# Shaping an antibody against a helix-turn-helix protein

The target is a helix-turn-helix domain containing protein, possibly just one domain of it: MKTQTSQNERILRHLRTAGSITWVEASDSYGVRSLTRRIRDLRDLGHQIIAETKAHKVTGQRYVRYHLVESPAQRAAA

The starting design is an antibody Fv with no reliably predicted position on the target: VH: EVQLVQSGAEVKKPGESLKISCKGSGYTFTRHAIGWVRQMPGKGLEWMGVILPRAGLIRYSPSFQGQVTISADKSISTAYLQWSSLKASDTAMYYCARFGGFPNLGGRGHIEHVWGKGTTVTVSS VL: QSVLTQPPSASGTPGQRVTISCSGSSSNIGSRAVYWYQQLPGTAPKLFIYRNNQRASGVPDRFSGSKSGTSASLAISGLRSEDEADYYCAAVDRDTDLTVFGTGTKVTVL

Co-folded model of the target and the binder:
Amino acid sequence: MKTQTSQNERILRHLRTAGSITWVEASDSYGVRSLTRRIRDLRDLGHQIIAETKAHKVTGQRYVRYHLVESPAQRAAA
Amino acid sequence: EVQLVQSGAEVKKPGESLKISCKGSGYTFTRHAIGWVRQMPGKGLEWMGVILPRAGLIRYSPSFQGQVTISADKSISTAYLQWSSLKASDTAMYYCARFGGFPNLGGRGHIEHVWGKGTTVTVSS
Amino acid sequence: QSVLTQPPSASGTPGQRVTISCSGSSSNIGSRAVYWYQQLPGTAPKLFIYRNNQRASGVPDRFSGSKSGTSASLAISGLRSEDEADYYCAAVDRDTDLTVFGTGTKVTVL
């Protein structure tokens, strides 16, 4: 079983690659059971994340897509 | 290098439309947010709103909702701020800025907030 | 409307320590990281402090930031004439996901 730090790293990596994530994507891709808590952890570390509330076109069920507001990753001294 | 190049100064009359631009270079334009900031003469900084070009997601500060339009053209790496009908009270300096979150988990690396040099908009009869 | 409150001015003689306060609420400074910007006359703002207390690249170590509760502080030790500028704090508001700026502090070197 992966640690919460490992789940935070996986979620952050996904956000940097894809730009956004939903709870279904987090569950299906990484086995993360509480995306809301991982997003809170990332925000506590200073990552800027914007929540977009959406409605599923077929069911009308509301869900949230979290978007990363990112600077480019910087390498340690060049 | 990362740069934001803003369009030139504008002198307009009340009621005219205006669209000012902010062209980003040196980075992947669609992956990062562009924010717009107003600074009225002699006053402080005011956040107007932000666009995430990849998602087409736009968020306005409440004071600016319905007052301006923020948009982007991904094909030319350019963000826009637009008025349909200018007022004298729109006279100000307008900055675009590329904001981002923090470095990797654990806080290593740099954070870069890059600002354009500003576009002066003067609206007078 | 949510705004971060700063004193309108602060002053000191060269070599003195100047401290600028920034007062917010639980929805901004209390929940999210604090940034500080320096704006020299006639120029765009420049990031000086991020993540409450981290200096941006090229910022002298005489600049330091701190945060406690819903308030933040920028300190300039060893004040120099080139530090004469406007300083703004900022934080994201958790309820809107948008930045809120401070009212700004003009630092004068006497």

Every structure and binding outcome here is a model's prediction, not a laboratory measurement. HC and LC mark the binder's heavy and light chains, each numbered sequentially; unmarked residues are the target's. Each variant is built on and compared with the template, the best design so far.

## Across the binding loops

Could HC G100M and E112K (CDR-H3), with LC R32L (CDR-L1), cost the binder some grip? None of the original residues has a dependable contact. Yes, the predicted grip loosens. The variant is also unplaced, so contacts offer no explanation.

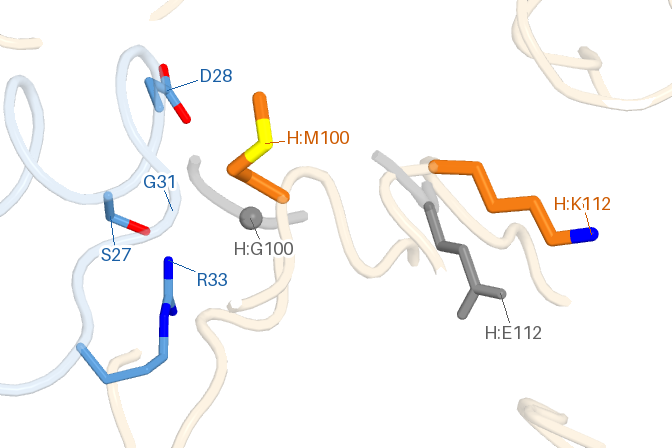
HC G100M and E112K near Ser27, Asp28 and Arg33, old binder overlaid on the new pose, with old side chains gray, new ones orange and target residues blue. Each close-up shows one of several predicted models, with close polar atoms joined by dashes; some don't hold up in repeat predictions, and the text doesn't count them.

How would you rate HC H32Q (CDR-H1), HC L52F (CDR-H2) and LC D97E (CDR-L3), again without known partners? Harmful, the model suggests. No clear pose emerges, and no single mutation can be blamed.

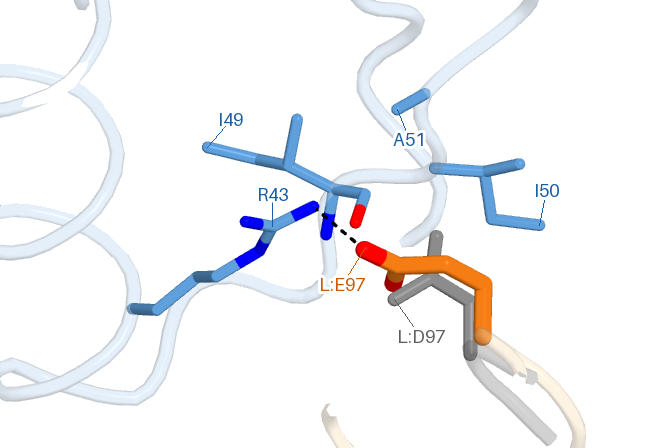
LC D97E near Arg43, Ile49, Ile50 and Ala51.

Do HC R54L (CDR-H2), G100S and G101Y (CDR-H3), made in the same unplaced template, compromise recognition? Yes, predicted recognition suffers. Replacing glycines may restrict the loop, but the placement is too uncertain to tell.

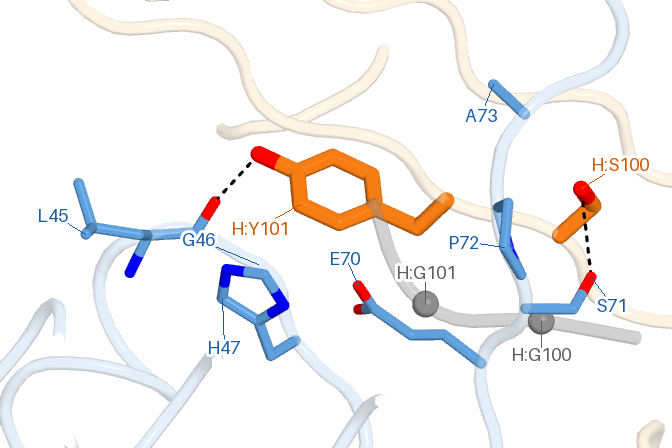
HC G100S and G101Y near Leu45, His47, Glu70 and Ser71.

Does HC E112R alone, reversing a CDR-H3 charge with no established partner, gain or lose affinity? It gains predicted affinity and becomes the template. A pose emerges with HC Arg112 against Gln74. Arginine's long side chain may supply useful packing; positive charge is no guarantee, since the earlier lysine-containing variant fared worse.

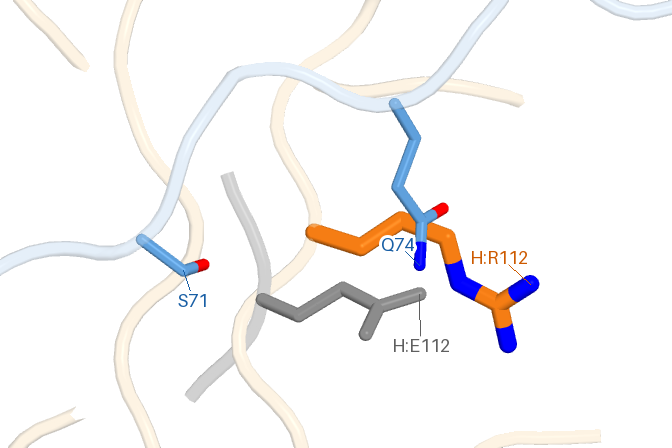
HC E112R with Ser71 and Gln74.

## CDR-H3 and the neighbouring contacts

HC Asn104 in CDR-H3 hydrogen-bonds to Arg16. LC Asp97 forms a salt bridge with Arg43, packs against Ile50 and makes backbone-mediated hydrogen bonds with Gln48 and Ala51. Is binding preserved, improved or reduced following HC N104M and LC D97S? Reduced, in the prediction, and the pose becomes uncertain. Both mutations probably leave a target arginine less well paired.

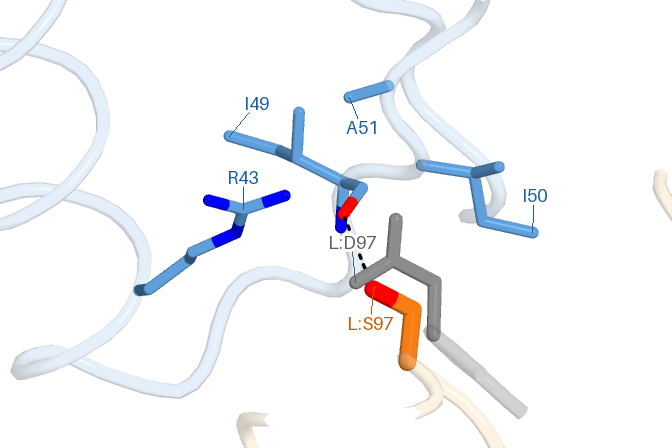
LC D97S with Arg43, Ile49, Ile50 and Ala51.

HC Ala55 in CDR-H2 grazes His67. Should we expect A55P to keep, gain or lose binding? It is likely to lose a great deal, with no dependable pose left. Proline's restricted backbone may suit this particular template poorly.

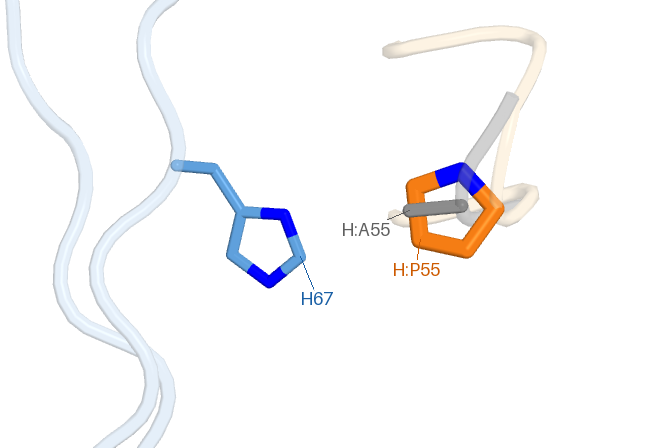
HC A55P with His67.

Could HC H113G, removing a CDR-H3 side chain with no lasting target contact, cost some grip? Yes, the modelled grip loosens sharply and the placement is lost. Contacts do not explain this; the histidine may support the loop in this template.

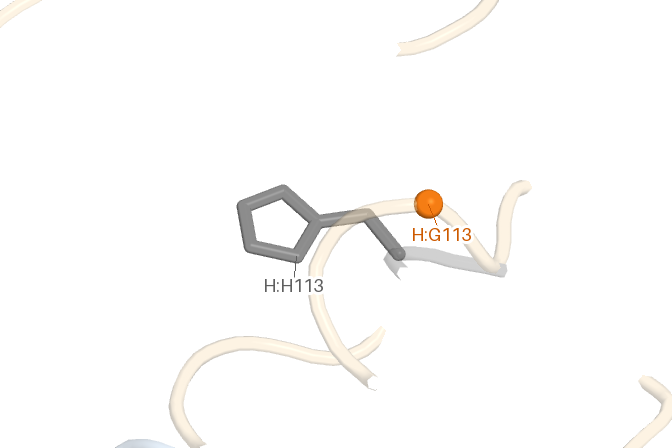
HC H113G overlaid on the earlier pose, with no target residue close enough to draw.

HC Gly100 brushes Glu70 and Ser71, while LC Val92 in CDR-L3 rests against Gln48. How would you rate HC G100S with LC V92G? Harmful, most likely. The serine keeps the same faint contacts, but the glycine no longer reaches Gln48. HC Phe102 gains packing against Leu45, while hydrogen bonds from HC His32 to Ser71 and HC Arg54 to Thr17's backbone disappear. The losses plausibly outweigh the gain.

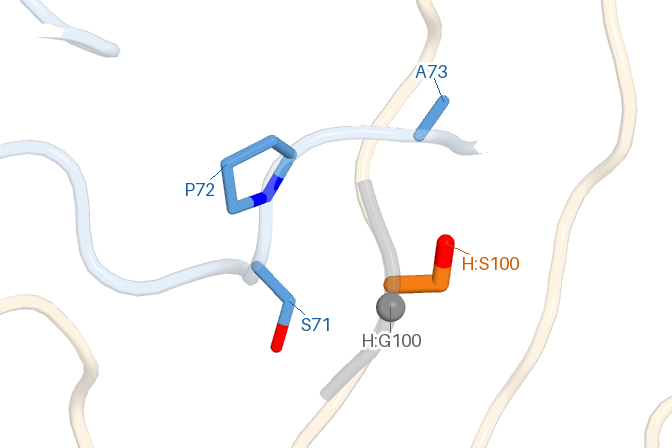
HC G100S with Ser71, Pro72 and Ala73.

HC Leu52 packs against His67, and HC Arg54 lies against Ala18, hydrogen-bonding to the Thr17 and Ala18 backbone. HC Phe99 in CDR-H3 packs against Glu70 and hydrogen-bonds to Ser71 through its backbone. Do HC L52M, R54S and F99W compromise recognition? Yes, severely, by prediction, and no clear pose survives. Serine may be too short or tryptophan too bulky, but their effects cannot be separated.

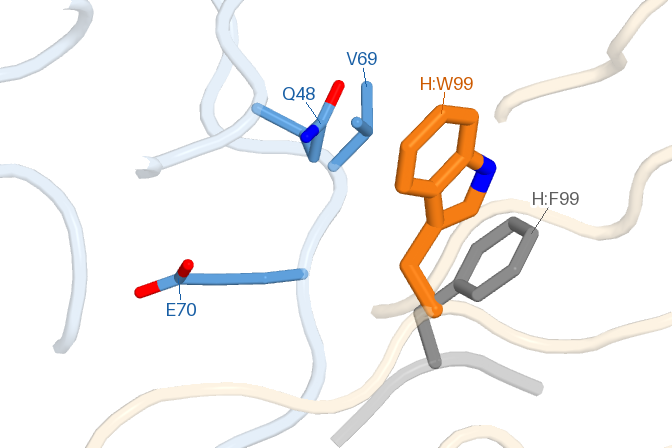
HC F99W with Gln48, Val69 and Glu70.

HC Arg112 leans on Gln74. Does R112G gain or lose affinity? It loses much of its predicted affinity, along with the pose. Glycine removes the acidic group just as arginine did, so arginine probably contributes something of its own, through packing or loop support.

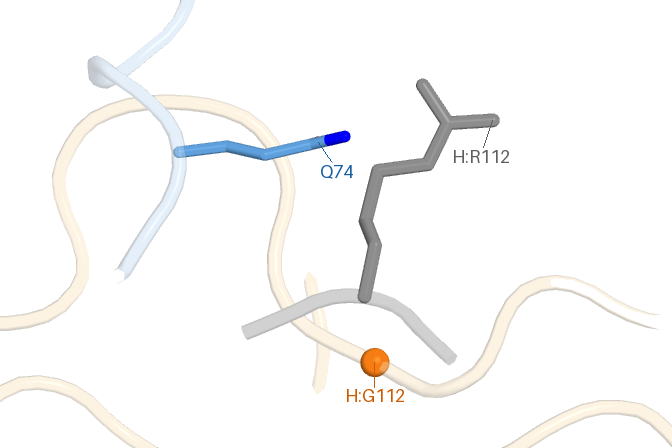
HC R112G overlaid on the earlier pose, with Gln74.

HC Ala55 still grazes His67, and HC Phe99 still meets Glu70 and Ser71. Is binding preserved, improved or reduced following A55P and F99P together? Improved, the model predicts, making this the template. HC Pro55 packs against His67, HC Pro99 only skims Val69 and Ser71, and HC Leu105 gains Leu12. HC Arg54 loses its Thr17 bond and Ala18 packing, and HC Arg59 its bond to Ala51's backbone. Since A55P alone was very harmful, F99P makes the difference, perhaps by reshaping CDR-H3 so that both prolines fit.

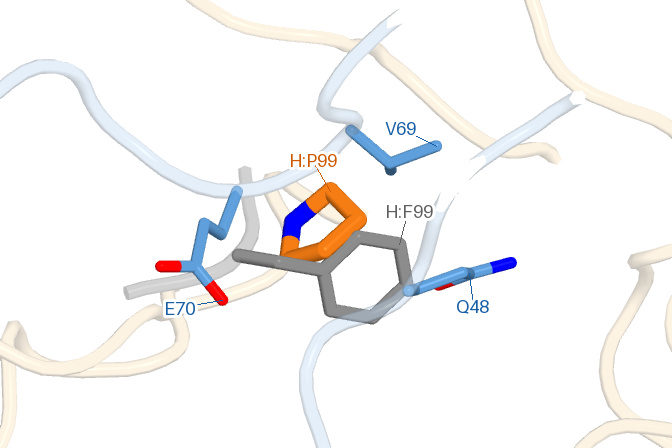
HC F99P with Gln48, Val69 and Glu70.

## The CDR-H3 tip and the target's helices

HC Arg59 in CDR-H2 packs against Ile50, HC Leu105 in CDR-H3 nestles among Asn8, Glu9, Leu12 and Leu45, and LC Ser31 in CDR-L1 grazes Asp44. Should HC R59T, HC L105H and LC S31K keep, gain or lose binding? They are expected to lose it heavily, leaving the placement uncertain. Polar histidine may suit the target's leucines poorly, and threonine may fall short of Ile50.

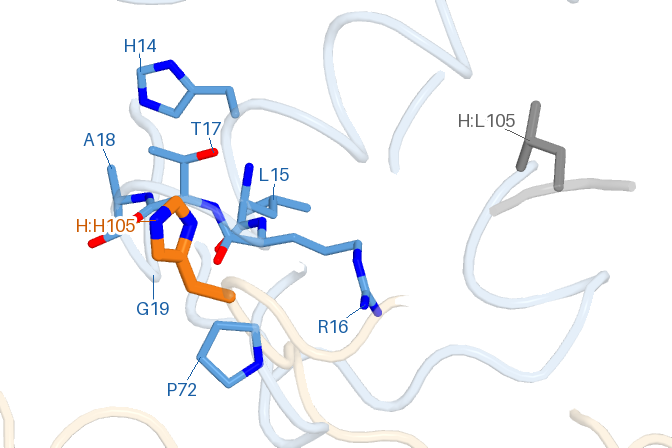
HC L105H overlaid on the earlier pose, with His14, Leu15, Arg16 and Thr17.

The backbone of HC Pro103 in CDR-H3 hydrogen-bonds to Arg16. Could P103G cost some grip? Yes, the computed grip loosens. The bond persists and LC Arg51 even gains packing against Leu45, so contacts do not account for the loss. Proline probably helps hold the loop in shape.

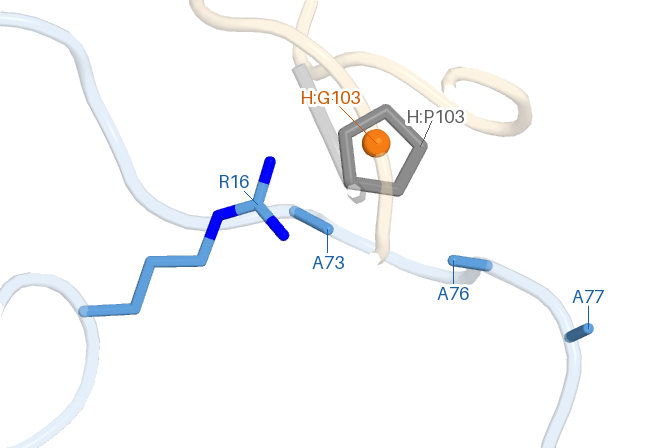
HC P103G with Arg16, Ala73, Ala76 and Ala77.

HC Leu105 occupies the same helical patch, LC Arg32 lies against the like-charged Arg43, and LC Leu98 in CDR-L3 brushes Gln48 and Ile50. How would you rate HC L105S with LC R32Y and L98Y? Very harmful, most likely, with no reliable pose. Any relief of repulsion is insufficient. Losing the leucine is again a suspect, though it is never changed alone.

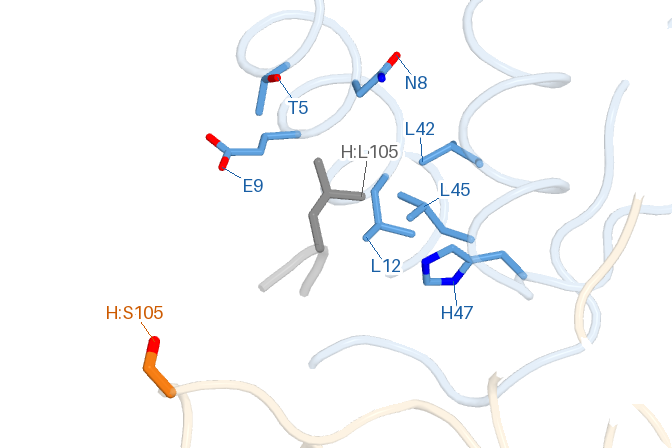
HC L105S overlaid on the earlier pose, with Asn8, Glu9, Leu12 and Leu45.

## Around the edges of the interface

HC Pro53 in CDR-H2 makes no persistent target contact. Does P53L compromise recognition? No, predicted recognition improves, and this becomes the template. The leucine also stays off the target, but HC Leu52 gains Val69, HC Arg54 recovers its Thr17 backbone bond, and LC Arg51 packs against Leu45. Releasing the proline's constraint may let its neighbours settle better.

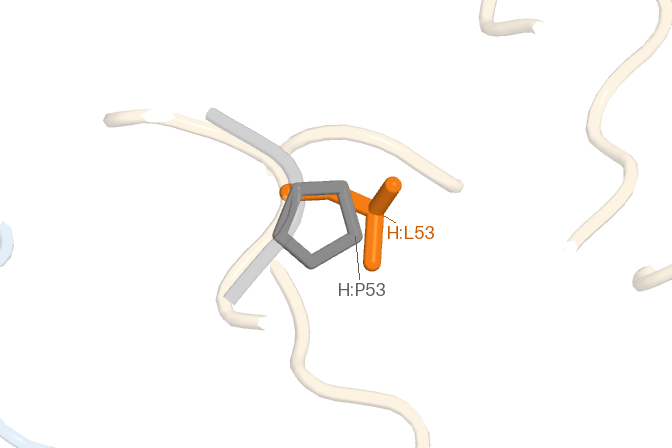
HC P53L, with no target residue close enough to draw.

HC Asn104 hydrogen-bonds to Arg16, while HC Ile111 (CDR-H3) and LC Gln54 (CDR-L2) lack steady partners. Does combining HC N104D, HC I111T and LC Q54E gain or lose affinity? It gains predicted affinity, and all three enter the template. HC Asp104 forms a salt bridge with Arg16, and HC Thr111 hydrogen-bonds to Ser71's backbone and packs against Ala73. LC Glu54 remains out of contact. The new polar pairings may outweigh packing lost by HC Phe102 at Gly46 and His47 and by HC Leu105 at Glu9, though no mutation earns sole credit.

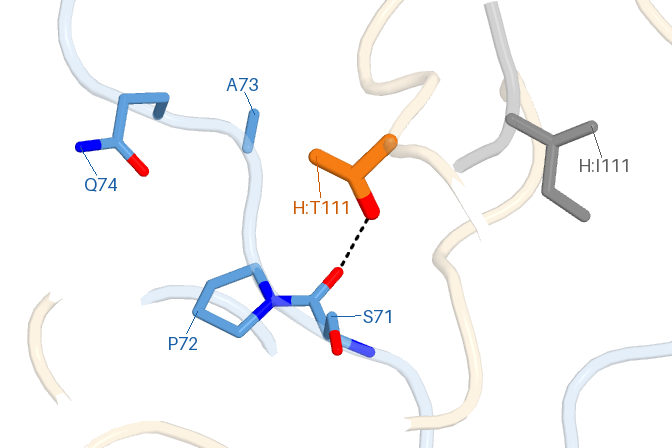
HC I111T with Ser71, Pro72, Ala73 and Gln74.

LC Ala56 in CDR-L2 has no regular contact. Is binding preserved, improved or reduced following A56P? Roughly preserved, by prediction, so the template stays. The proline also remains clear of the target. HC Arg98 gains a hydrogen bond to Ser71, HC Phe102 meets Gly46 and HC Leu105 meets Thr5, apparently to little effect.

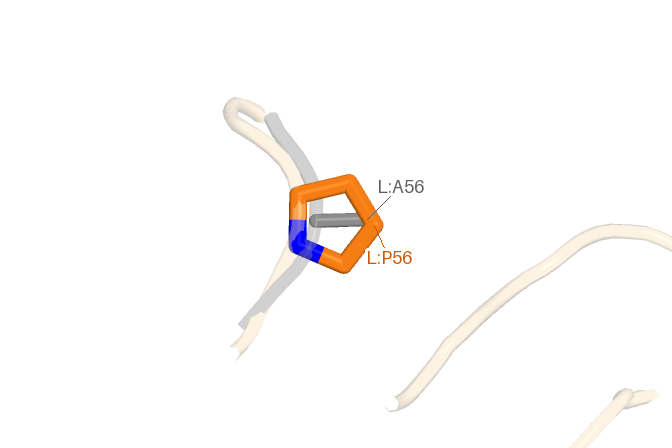
LC A56P, with no target residue close enough to draw.

Neither HC Gly106 nor HC His113 in CDR-H3 steadily touches the target. Should G106S with H113G keep, gain or lose binding? They are likely to keep it about level, and the template stays. The serine grazes Glu9 and the glycine makes no contact. The same HC Arg98 and HC Phe102 contacts appear, perhaps offsetting the loss of HC Asp104's salt bridge. H113G was very harmful earlier, so its cost seems to depend on the surrounding sequence.

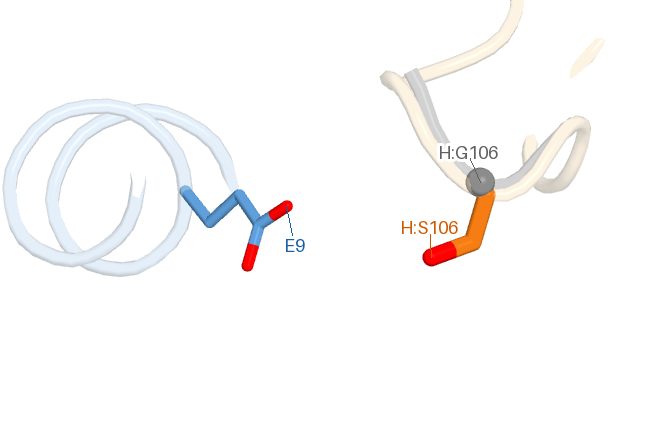
HC G106S with Glu9.

## The whole interface

The best design carries HC P53L, A55P, F99P, N104D, I111T and E112R, plus LC Q54E. It is predicted to bind far better than the start, with moderate confidence in its interface: VH: EVQLVQSGAEVKKPGESLKISCKGSGYTFTRHAIGWVRQMPGKGLEWMGVILLRPGLIRYSPSFQGQVTISADKSISTAYLQWSSLKASDTAMYYCARPGGFPDLGGRGHTRHVWGKGTTVTVSS VL: QSVLTQPPSASGTPGQRVTISCSGSSSNIGSRAVYWYQQLPGTAPKLFIYRNNERASGVPDRFSGSKSGTSASLAISGLRSEDEADYYCAAVDRDTDLTVFGTGTKVTVL

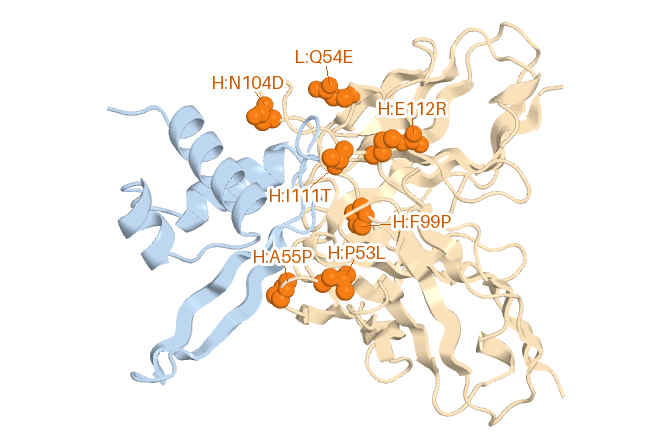
The final complex, target pale blue and binder pale orange, with side chains that differ from the start as orange spheres.

The predictions favor acidic partners for the target's arginines: HC Asp104 for Arg16 and LC Asp97 for Arg43. They favor nonpolar packing from HC Leu105 at Leu45, LC Val92 at Gln48, and HC Leu52 and HC Pro55 around His67. Hydrogen-bonding side chains suit the target's loops, with HC His32 and HC Thr111 at Ser71 and HC Arg54 reaching the Thr17 and Ala18 backbone.

Loop shape appears to matter too. The models prefer leucine at HC 53, proline at HC 103, and proline at HC 55 when paired with proline at HC 99. Arginine is favored at HC 112, although its Gln74 contact is not evident in the final model. They argue against glycine at HC 103 or 112 and, less certainly because other mutations came along, against polar replacements for HC Leu105 or shortening HC Arg54, LC Val92 or LC Asp97.